# Design review: a helical minibinder against PilT

The target is the twitching motility protein PilT from bacteria, possibly only one domain of it. The site poses a mixed chemical problem. One side is acidic, with D64, D100, D103, D105 and D140. Lysines K59, K94 and K107 add positive charge, while Y33, F34, L62, P63 and I98 offer greasy surface. A binder has to satisfy charges of both signs and still bury nonpolar area.

The starting design was a 79-residue bundle of three helices. Helix 1 placed arginines near the acids, helix 2 reached D64, P63 and D100, and helix 3 ran along K59, L62, P63 and the Y33/F34 pair. Each round was compared with the reference, meaning the best design up to that point. Structures and outcomes alike were computed by a prediction model, not measured at the bench.

Target sequence: MISCAVHGKMTVLLNPFLPKSEISDIRTSPVRYFLMRHLDTCIVIAYLNGNKAIAEKLKSHLPDIAINSLVLGELLYGARASARSSENPERLKKFVNIVDIADYDEKSADAYSKIRLSLRQTGRPIGETDMLIASVAIADNAILVTDNTKQFENIENLMLENWLRE

Starting binder sequence: RLAEYRRQLAAVQAELRRLRRNGEPISLALKARRADLEISIFGEILADYARREPTEQVLADRAEAESIREAYRYKRSLL

Folding the sequences together gives this model.
Amino acid sequence: MISCAVHGKMTVLLNPFLPKSEISDIRTSPVRYFLMRHLDTCIVIAYLNGNKAIAEKLKSHLPDIAINSLVLGELLYGARASARSSENPERLKKFVNIVDIADYDEKSADAYSKIRLSLRQTGRPIGETDMLIASVAIADNAILVTDNTKQFENIENLMLENWLRE
Amino acid sequence: RLAEYRRQLAAVQAELRRLRRNGEPISLALKARRADLEISIFGEILADYARREPTEQVLADRAEAESIREAYRYKRSLL
Repeated sequence: MISCAVHGKMTVLLNPFLPKSEISDIRTSPVRYFLMRHLDTCIVIAYLNGNKAIAEKLKSHLPDIAINSLVLGELLYGARASARSSENPERLKKFVNIVDIADYDEKSADAYSKIRLSLRQTGRPIGETDMLIASVAIADNAILVTDNTKQFENIENLMLENWLRE
Repeated sequence: RLAEYRRQLAAVQAELRRLRRNGEPISLALKARRADLEISIFGEILADYARREPTEQVLADRAEAESIREAYRYKRSLL
């Protein structure tokens, strides 16, 4: 498995020749494919606007999809502020019903303090909101899905995917 | 019925979150139970759509719900 991860491109998840029971026990060998994904706001908006590639990726990872409460707040604000408010609230409600909500808690706060100190010490500050988003993802051992991977790339132990560029 | 499935799902989700945050292993049985509850929830949602007038919007929403249930079924089949 380690050698498969190094070669990455046609990894275990795309190999239909092996039964899943013979590859690994999920309890003892977590596979990146099955990790929780936290979607940021732009990814959710692309889904709600009917982007087919995003919809396929999201569905392939159900039920292991979440948004944090900051992203939820942005989406709720957008729905309330939209000129087409009659349609947007219903689509958002359906989306929220298929994803988890990841709250900011004590474990997130611990991660935030470490992220903030590390970025200050290396002279690579990022916005407060981005540090909070990263901290929730790290606390949840989740992959952060964002179109803005450059904002997050210097945060240690943060796993990233960009569904809009791949 | 739907409310009961959602209460059971919330309990499973809380346990999964606890295990994930503590770095503890997550059993196949627990993952399977989550998927089965999601499949059941979407079964109830689809039954409700079947009772509504088949407007274009209802048919589109039904097709989307079916697609989501099939995604959960596929994920379940991997467990």

## Round 1: K31→V, S67→Y, L78→R

In the starting design, binder K31 on helix 2 made a salt bridge with target D64. On helix 3, S67 hydrogen-bonded to K59 and L78 packed against Y33 and F34.

The binder with these three mutations was predicted to underperform the reference, by a plain margin, and none was carried forward. V31 and R78 found no steady partner on the target, while Y67 lay against K59. The binder also shifted, and R20 and R34 lost salt bridges to D140 and D100. Uncharged valine could not pair with D64, which probably contributed, but the three effects cannot be separated.

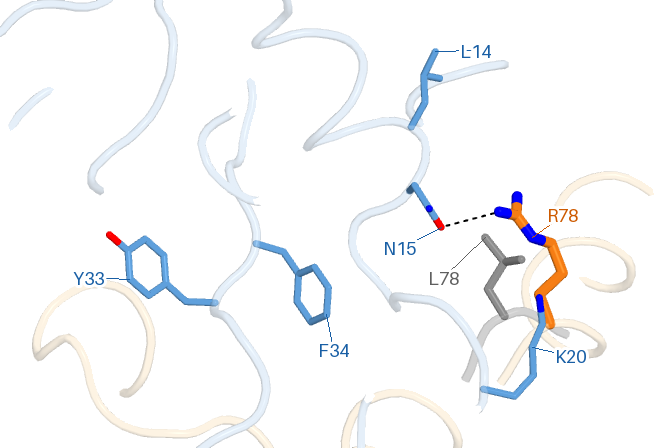
Close-up of L78→R, old side chain gray and new one orange, with target residues including Y33 and F34 in blue. In every panel, a dashed line is a polar contact in that particular model; the text counts only contacts that most of the models share.

## Round 2: R34→Y

R34, on helix 2, did several jobs at once: it hydrogen-bonded to the backbone of target P63, packed on that proline and formed a salt bridge with D100.

Per the model, R34→Y probably impairs recognition of the target, and severely. The reference stayed as it was. The model could not place this variant with any assurance, so there were no new contacts to read. A likely reason is that a stiff aromatic ring was a poor substitute for arginine's long, flexible, polar side chain.

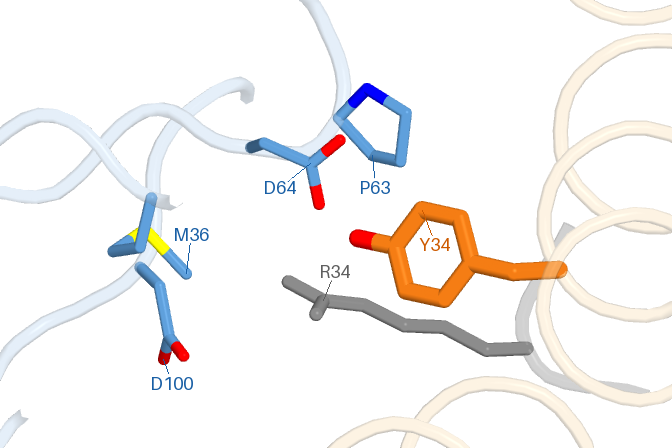
Close-up of R34→Y beside target residues P63, D64 and D100.

## Round 3: R17→M, E64→R, L79→I

R17 on helix 1 only grazed target I101. E64 on helix 3 formed a salt bridge with K59, and L79, in the tail after that helix, had no lasting contact.

The binder with this trio should bind the target far less avidly than the reference, by the model's estimate, so all three were dropped. No reliable docked arrangement emerged. E64→R set a positive charge where a negative one had faced a lysine, and repulsion there may have hurt. The round did not test that mutation alone.

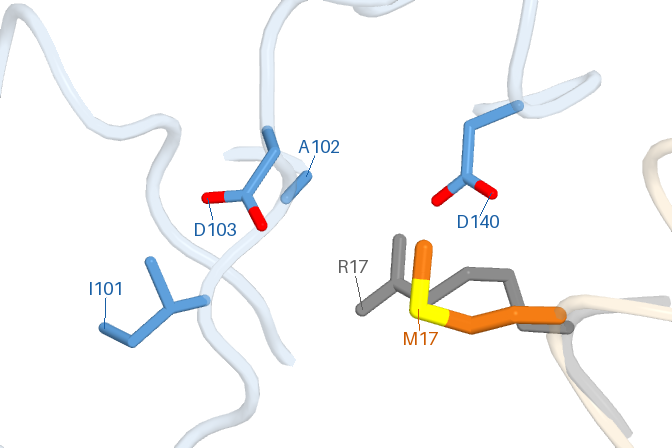
Close-up of R17→M, laid onto the earlier design's pose, near target residues I101, A102, D103 and D140.

## Round 4: Q13→M, R20→M, S67→L

All three residues had polar work to do. Q13 hydrogen-bonded to D100 and S67 to K59, while R20 packed on M36 and made a salt bridge with D140.

Here is what Q13→M, R20→M and S67→L were predicted to do to this binder: together they lowered affinity by a large amount. The reference was kept. The predicted placement was too uncertain to interpret. Methionine and leucine are nonpolar and could not replace the lost hydrogen bonds or the salt bridge, which is the probable reason, though the blame cannot be divided.

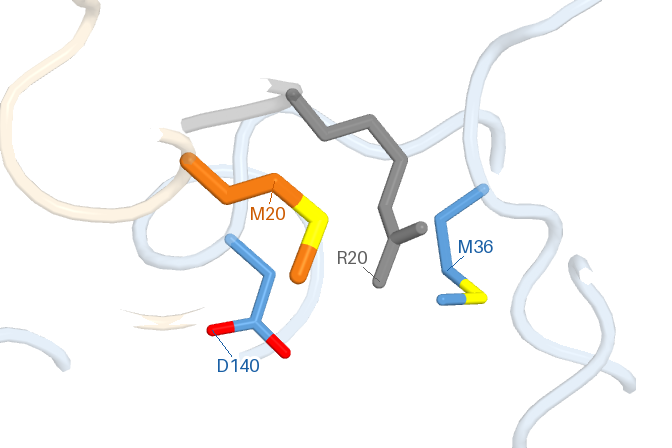
Close-up of R20→M with target residues M36 and D140.

## Round 5: L28→Q, R34→K, A71→L

L28 on helix 2 had no steady contact. R34 still held P63 and D100, and A71 on helix 3 packed on K59.

After these mutations, the binder was predicted to hold on to the target about as tightly as the reference does. The reference was not replaced. K34 kept the hydrogen bond to the P63 backbone and the salt bridge with D100, L71 reached both K59 and L62, and Q28 remained idle. Elsewhere, R17 gained contacts with A102 and D103, while R20 lost its salt bridge to D140 and S67 its hydrogen bond to K59. Lysine is also long, flexible and positive, which probably made it a workable stand-in at 34.

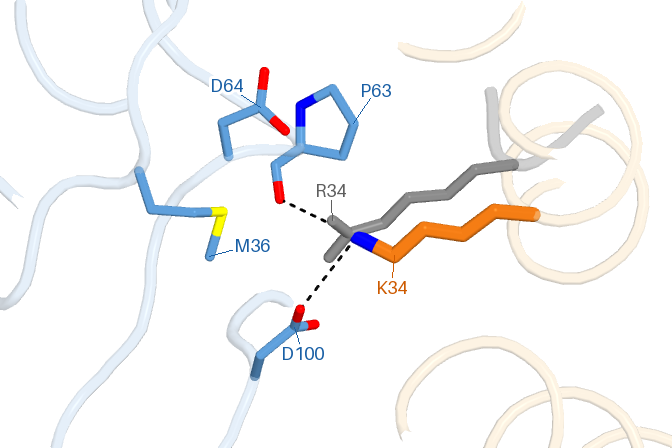
Close-up of R34→K among target residues M36, P63, D64 and D100.

## Round 6: L28→W, Y72→N

L28 was again a residue without steady contact. Y72, on helix 3, packed its ring against target L62 and P63.

The binder with L28→W and Y72→N was predicted to underperform the reference by a wide margin, and neither mutation was kept. The model offered no dependable pose. Small, polar asparagine would cover L62 and P63 poorly, a plausible cause, but the bulky tryptophan could also have contributed.

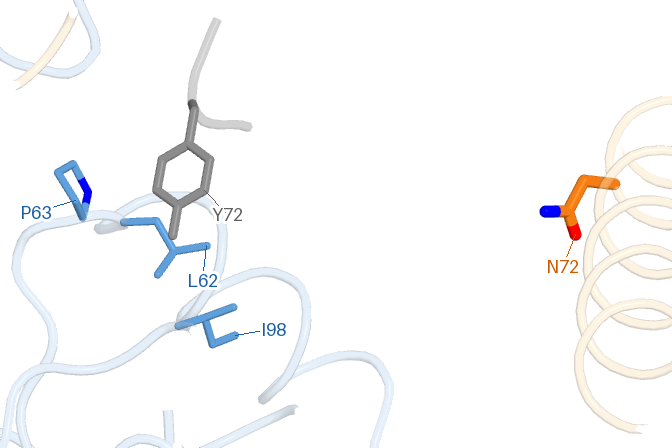
Close-up of Y72→N, laid onto the earlier design's pose, with target residues L62, P63 and I98.

## Round 7: I26→R

I26 sits in the loop between helices 1 and 2 and had no steady contact with the target.

Per the model, I26→R probably leaves recognition of the target intact. The reference stayed in place. R26 only brushed target residues L13, L14 and P16. Around it contacts were traded: Q13 and R34 let go of D100, R17 formed a salt bridge with that same aspartate, and K75 packed on P63. One positive partner for D100 replacing another may explain the even result.

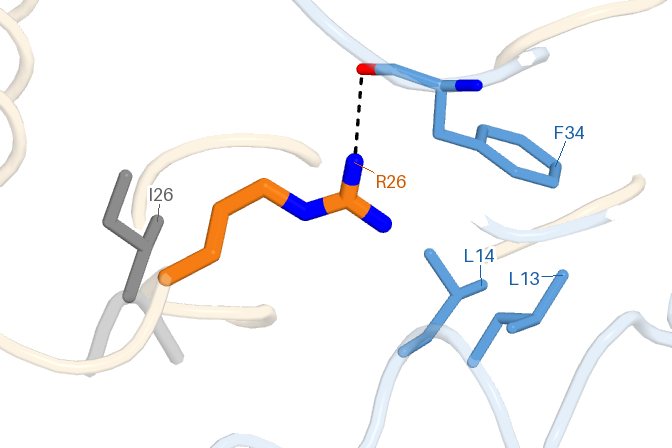
Close-up of I26→R, the old binder laid onto the new pose, near target residues L13, L14 and F34.

## Round 8: Q13→N, I68→V, Y72→G

Q13 hydrogen-bonded to D100, I68 packed on target I98, and Y72 covered L62 and P63.

The binder with these three mutations should bind the target much less avidly than the reference, according to the prediction, and the reference was retained. Its position on the target could not be modelled with confidence. Glycine has no side chain with which to cover L62 and P63, so Y72→G is a reasonable suspect, though not an isolated one.

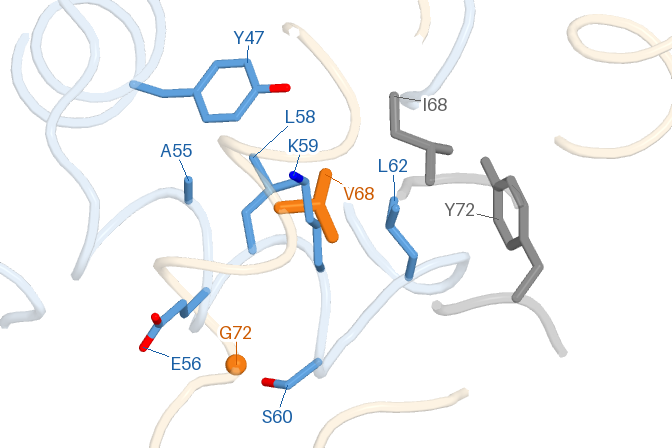
Close-up of I68→V and Y72→G, laid onto the earlier design's pose, with target residues including K59 and L62.

## Round 9: L78→A

L78, near the end of helix 3, packed on target Y33 and F34, the aromatic pair at the edge of the site.

Here is what L78→A was predicted to do to this binder: it raised affinity by a large amount. The mutation was carried forward and this design became the reference. A78 itself touched nothing steadily, and K75 also left Y33 and F34. The binder shifted, Q13 packed on D100, and R17 packed on A102 and hydrogen-bonded to the backbone of D103. The smaller side chain may have allowed that shift, but the contacts do not fully explain so large a gain.

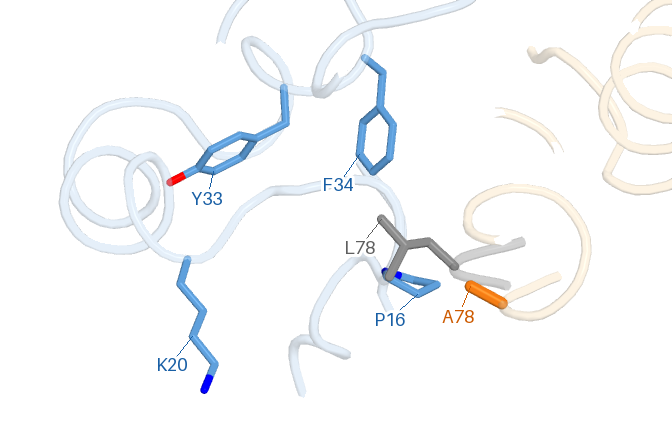
Close-up of L78→A with target residues P16, K20, Y33 and F34.

## Round 10: R6→K, R34→Q, I45→N

In the new reference, R6 on helix 1 lightly touched target N97. R34 packed on P63 and kept its salt bridge with D100. I45, on helix 2, had no steady contact.

After these mutations, the binder was predicted to hold on to the target far more loosely than the reference does, and all three were discarded. Its placement was left unresolved. R34→Q gave up a charge facing D100, but the earlier contacts do not show why the combination fell so far.

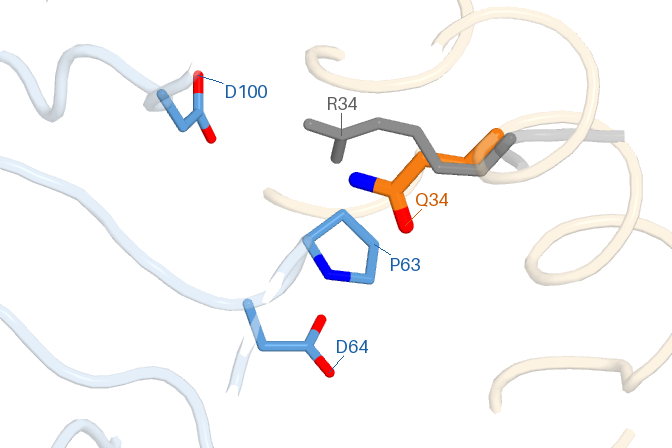
Close-up of R34→Q beside target residues P63, D64 and D100.

## Round 11: R17→H, R21→D, K75→V

R17 had become central: it packed on A102 and D140, hydrogen-bonded to the D103 backbone and made salt bridges with D105 and D140. R21 also paired with D105 and D140 and packed on K107. K75 hydrogen-bonded to the S60 backbone and packed on L62.

The binder with these three mutations was predicted to underperform the reference heavily. The reference did not change. No trustworthy interface could be drawn. R21→D set a negative charge among target acids, so repulsion was a likely contributor, with the other two mutations still confounded.

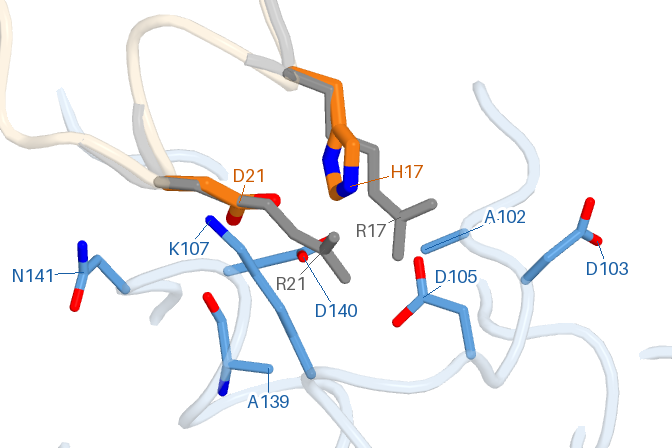
Close-up of R17→H and R21→D, laid onto the earlier design's pose, with target residues including D103, D105 and D140.

## Round 12: R34→Q, A71→D, Y72→F

R34 packed on P63 and paired with D100. A71 made slight contact with K59, and Y72 packed on L62 and P63.

Per the model, this combination probably enhances recognition of the target, by a plain margin. All three mutations were carried forward into a new reference. Q34 kept the P63 contact without the salt bridge, F72 kept both of the tyrosine's contacts, and D71 packed on K59. The binder shifted, bringing P25 against V31 and Y33, while E64 lost its salt bridge with K59. A negative side chain beside K59 probably helped, but no single mutation can claim the gain.

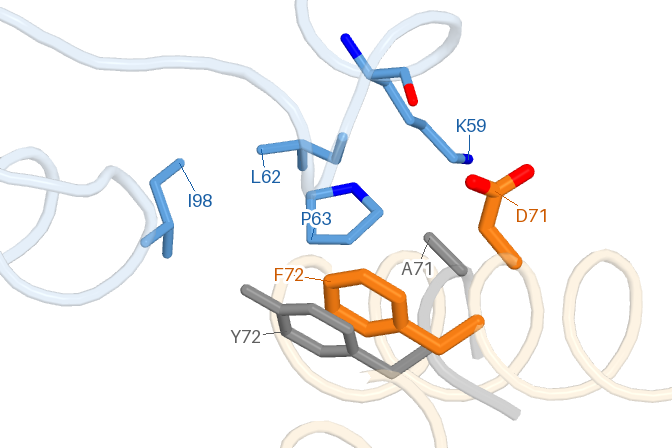
Close-up of A71→D and Y72→F with target residues K59, L62, P63 and I98.

## Round 13: Q13→L, I68→R

Q13 packed on D100, and I68 made light contact with L62 and I98.

The binder with Q13→L and I68→R should bind the target less avidly than the reference, in the model's view, and plainly so. Both were dropped. L13 had no steady contact, while R68 packed on I98. K75 gained L62 and L79 gained F34, but R17 lost its contacts with A102, D140 and the D103 backbone. Nonpolar leucine suited the neighborhood of D100 poorly, which may be part of the reason.

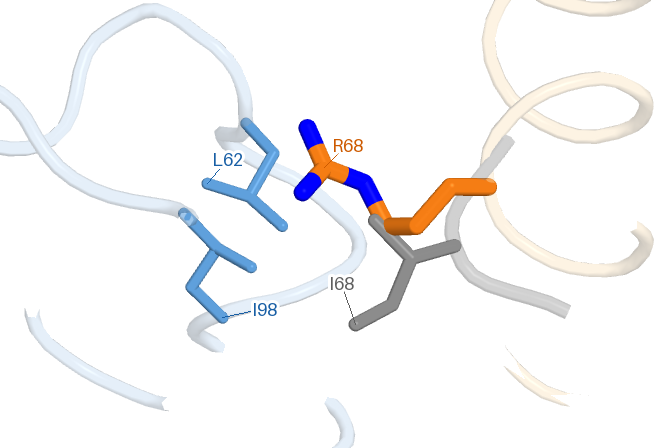
Close-up of I68→R with target residues L62 and I98.

## Round 14: A35→I, I45→N

Neither residue, both on helix 2, had a steady contact with the target.

Here is what A35→I and I45→N were predicted to do to this binder: together they raised affinity, by a plain margin. Both were carried forward, setting a new reference. I35 just reached P63, and N45 stayed clear of the target. R6 packed on N97, E64 formed a salt bridge with K94, and I68 packed on K59. Isoleucine's larger nonpolar side chain may have helped near the proline, but the direct contacts explain little of the gain.

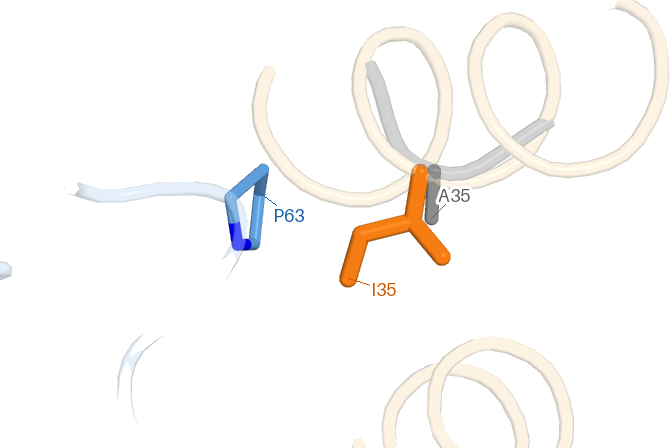
Close-up of A35→I beside target residue P63.

## Round 15: R21→V, F42→N

R21 made salt bridges with D105 and D140 and packed on K107. F42, on helix 2, lightly touched I98.

After R21→V and F42→N, the binder was predicted to hold on to the target plainly more loosely than the reference does, and the reference stood. V21 still packed on K107 and D140, but N42 touched nothing steadily. R6, Q13 and R17 lost contacts with N97, D100 and A102, while A11 and E15 picked up others. Valine has no charge to offer the two aspartates, a likely part of the loss.

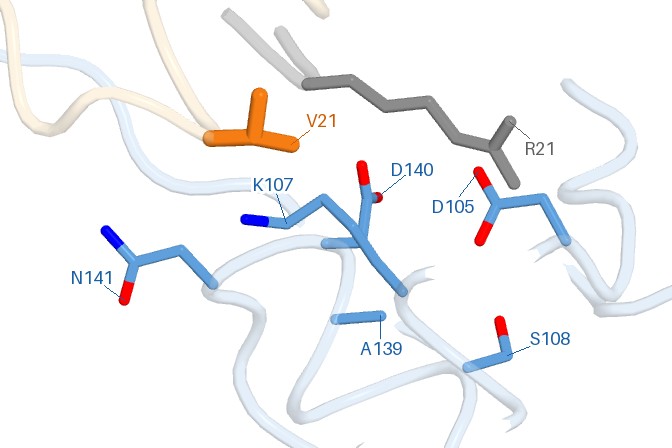
Close-up of R21→V with target residues including D105, K107 and D140.

## Round 16: Q34→L, I68→D

Q34 packed on P63, and I68 packed on K59 and L62.

The binder with Q34→L and I68→D was predicted to underperform the reference by a large margin. Neither mutation was kept. The model gave no usable view of the new interface. Charged aspartate was probably a poor replacement for isoleucine against L62, though Q34→L was not ruled out as a cause.

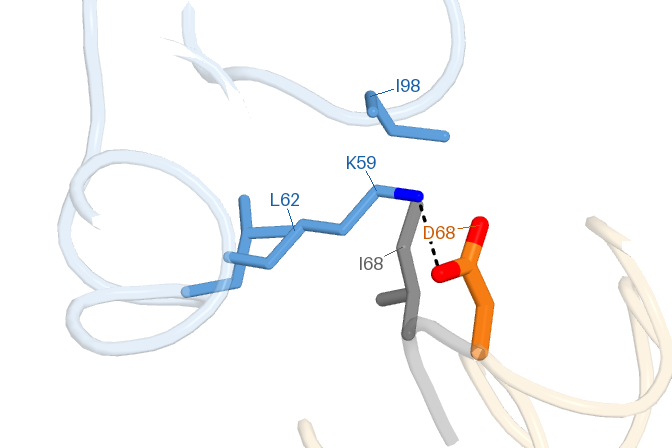
Close-up of I68→D with target residues K59, L62 and I98.

## Round 17: S67→Y

S67, on helix 3, hydrogen-bonded to K59.

Per the model, S67→Y probably leaves recognition of the target intact, and the reference was unchanged. Y67 packed on K59 in place of the hydrogen bond, and E64 gained a salt bridge with the same lysine. In exchange, D71 left K59, I68 left L62 and R6 left N97. An aromatic ring can rest against a lysine, which may be why the swap roughly balanced.

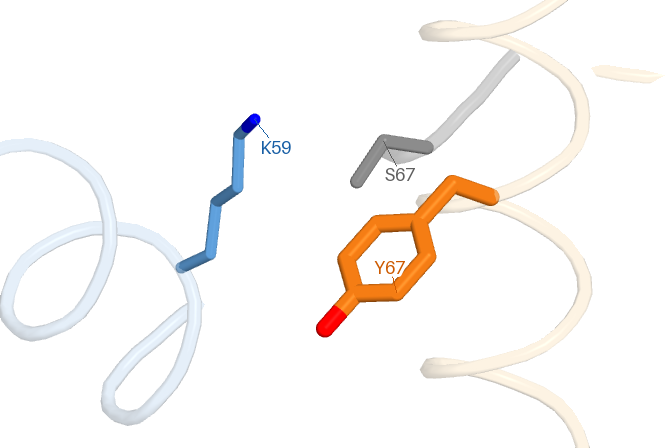
Close-up of S67→Y beside target residue K59.

## Round 18: R17→I, Q34→L

R17 still packed on A102 and D140, hydrogen-bonded to the D103 backbone and bridged to D105 and D140. Q34 packed on P63.

The binder with R17→I and Q34→L should bind the target far less avidly than the reference, the model indicated, so both were rejected. No credible pose came with it. Isoleucine cannot answer the acids around position 17, a probable factor, but the paired mutation prevents a firm assignment.

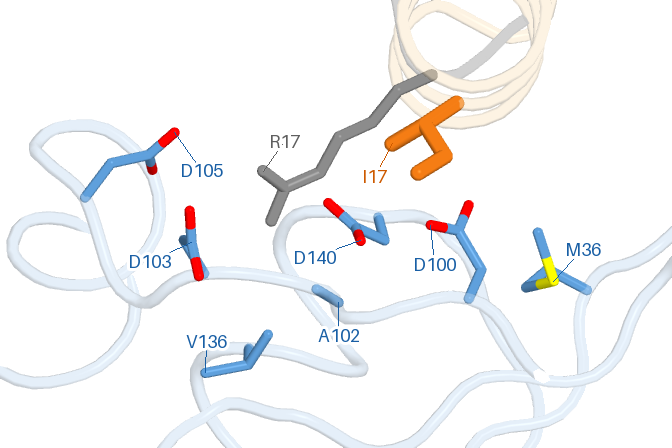
Close-up of R17→I, laid onto the earlier design's pose, with target residues including A102, D103, D105 and D140.

## The best design and what this target wants

The best design was the one from round 14. It carries R34→Q, A35→I, I45→N, A71→D, Y72→F and L78→A, and was predicted to bind far better than the starting design, with a confident modelled interface.

Final binder sequence: RLAEYRRQLAAVQAELRRLRRNGEPISLALKARQIDLEISIFGENLADYARREPTEQVLADRAEAESIREDFRYKRSAL

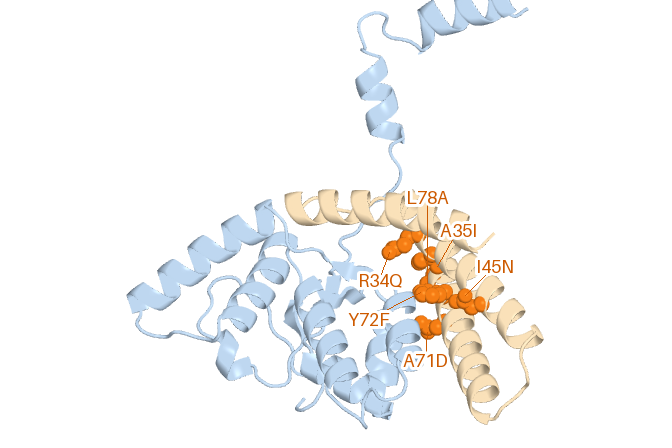
The whole final complex, target pale blue and binder pale orange, with the side chains that differ from the start as orange spheres.

The predictions favor long, positive side chains on helix 1 at 17, 20 and 21, facing target acids D64, D105 and D140. Every replacement tried there came in a losing round, although always with other mutations. Q13 is worth keeping near D100, with the same caution.

On helix 2, K31 pairs with D64. Position 34 seems to want a flexible, polar side chain against P63: tyrosine alone was costly, leucine appeared only in large losses, and lysine was tolerated in company. Glutamine appeared in both a large loss and a gain, so its value depends on context or on its partners.

On helix 3, the predictions favor an aromatic side chain at 72 over L62 and P63, and a nonpolar one at 68. E64 and D71 suit the lysines K59 and K94, and K75 reaches the backbone of K59, S60 and L62. Position 67 accepts serine or tyrosine. The clearest single lesson is at 78, where alanine did much better than leucine despite giving up contact with Y33 and F34.

What to avoid, on these predictions, is negative or nonpolar replacement of the helix 1 arginines, charge at 68, and loss of the ring at 72. Contact counting alone is also a weak guide, since two of the gains came with little direct contact from the mutated residues. Most of these lessons rest on combined mutations, so single changes at 17, 20, 21, 34 and 72 would be the most informative next tests.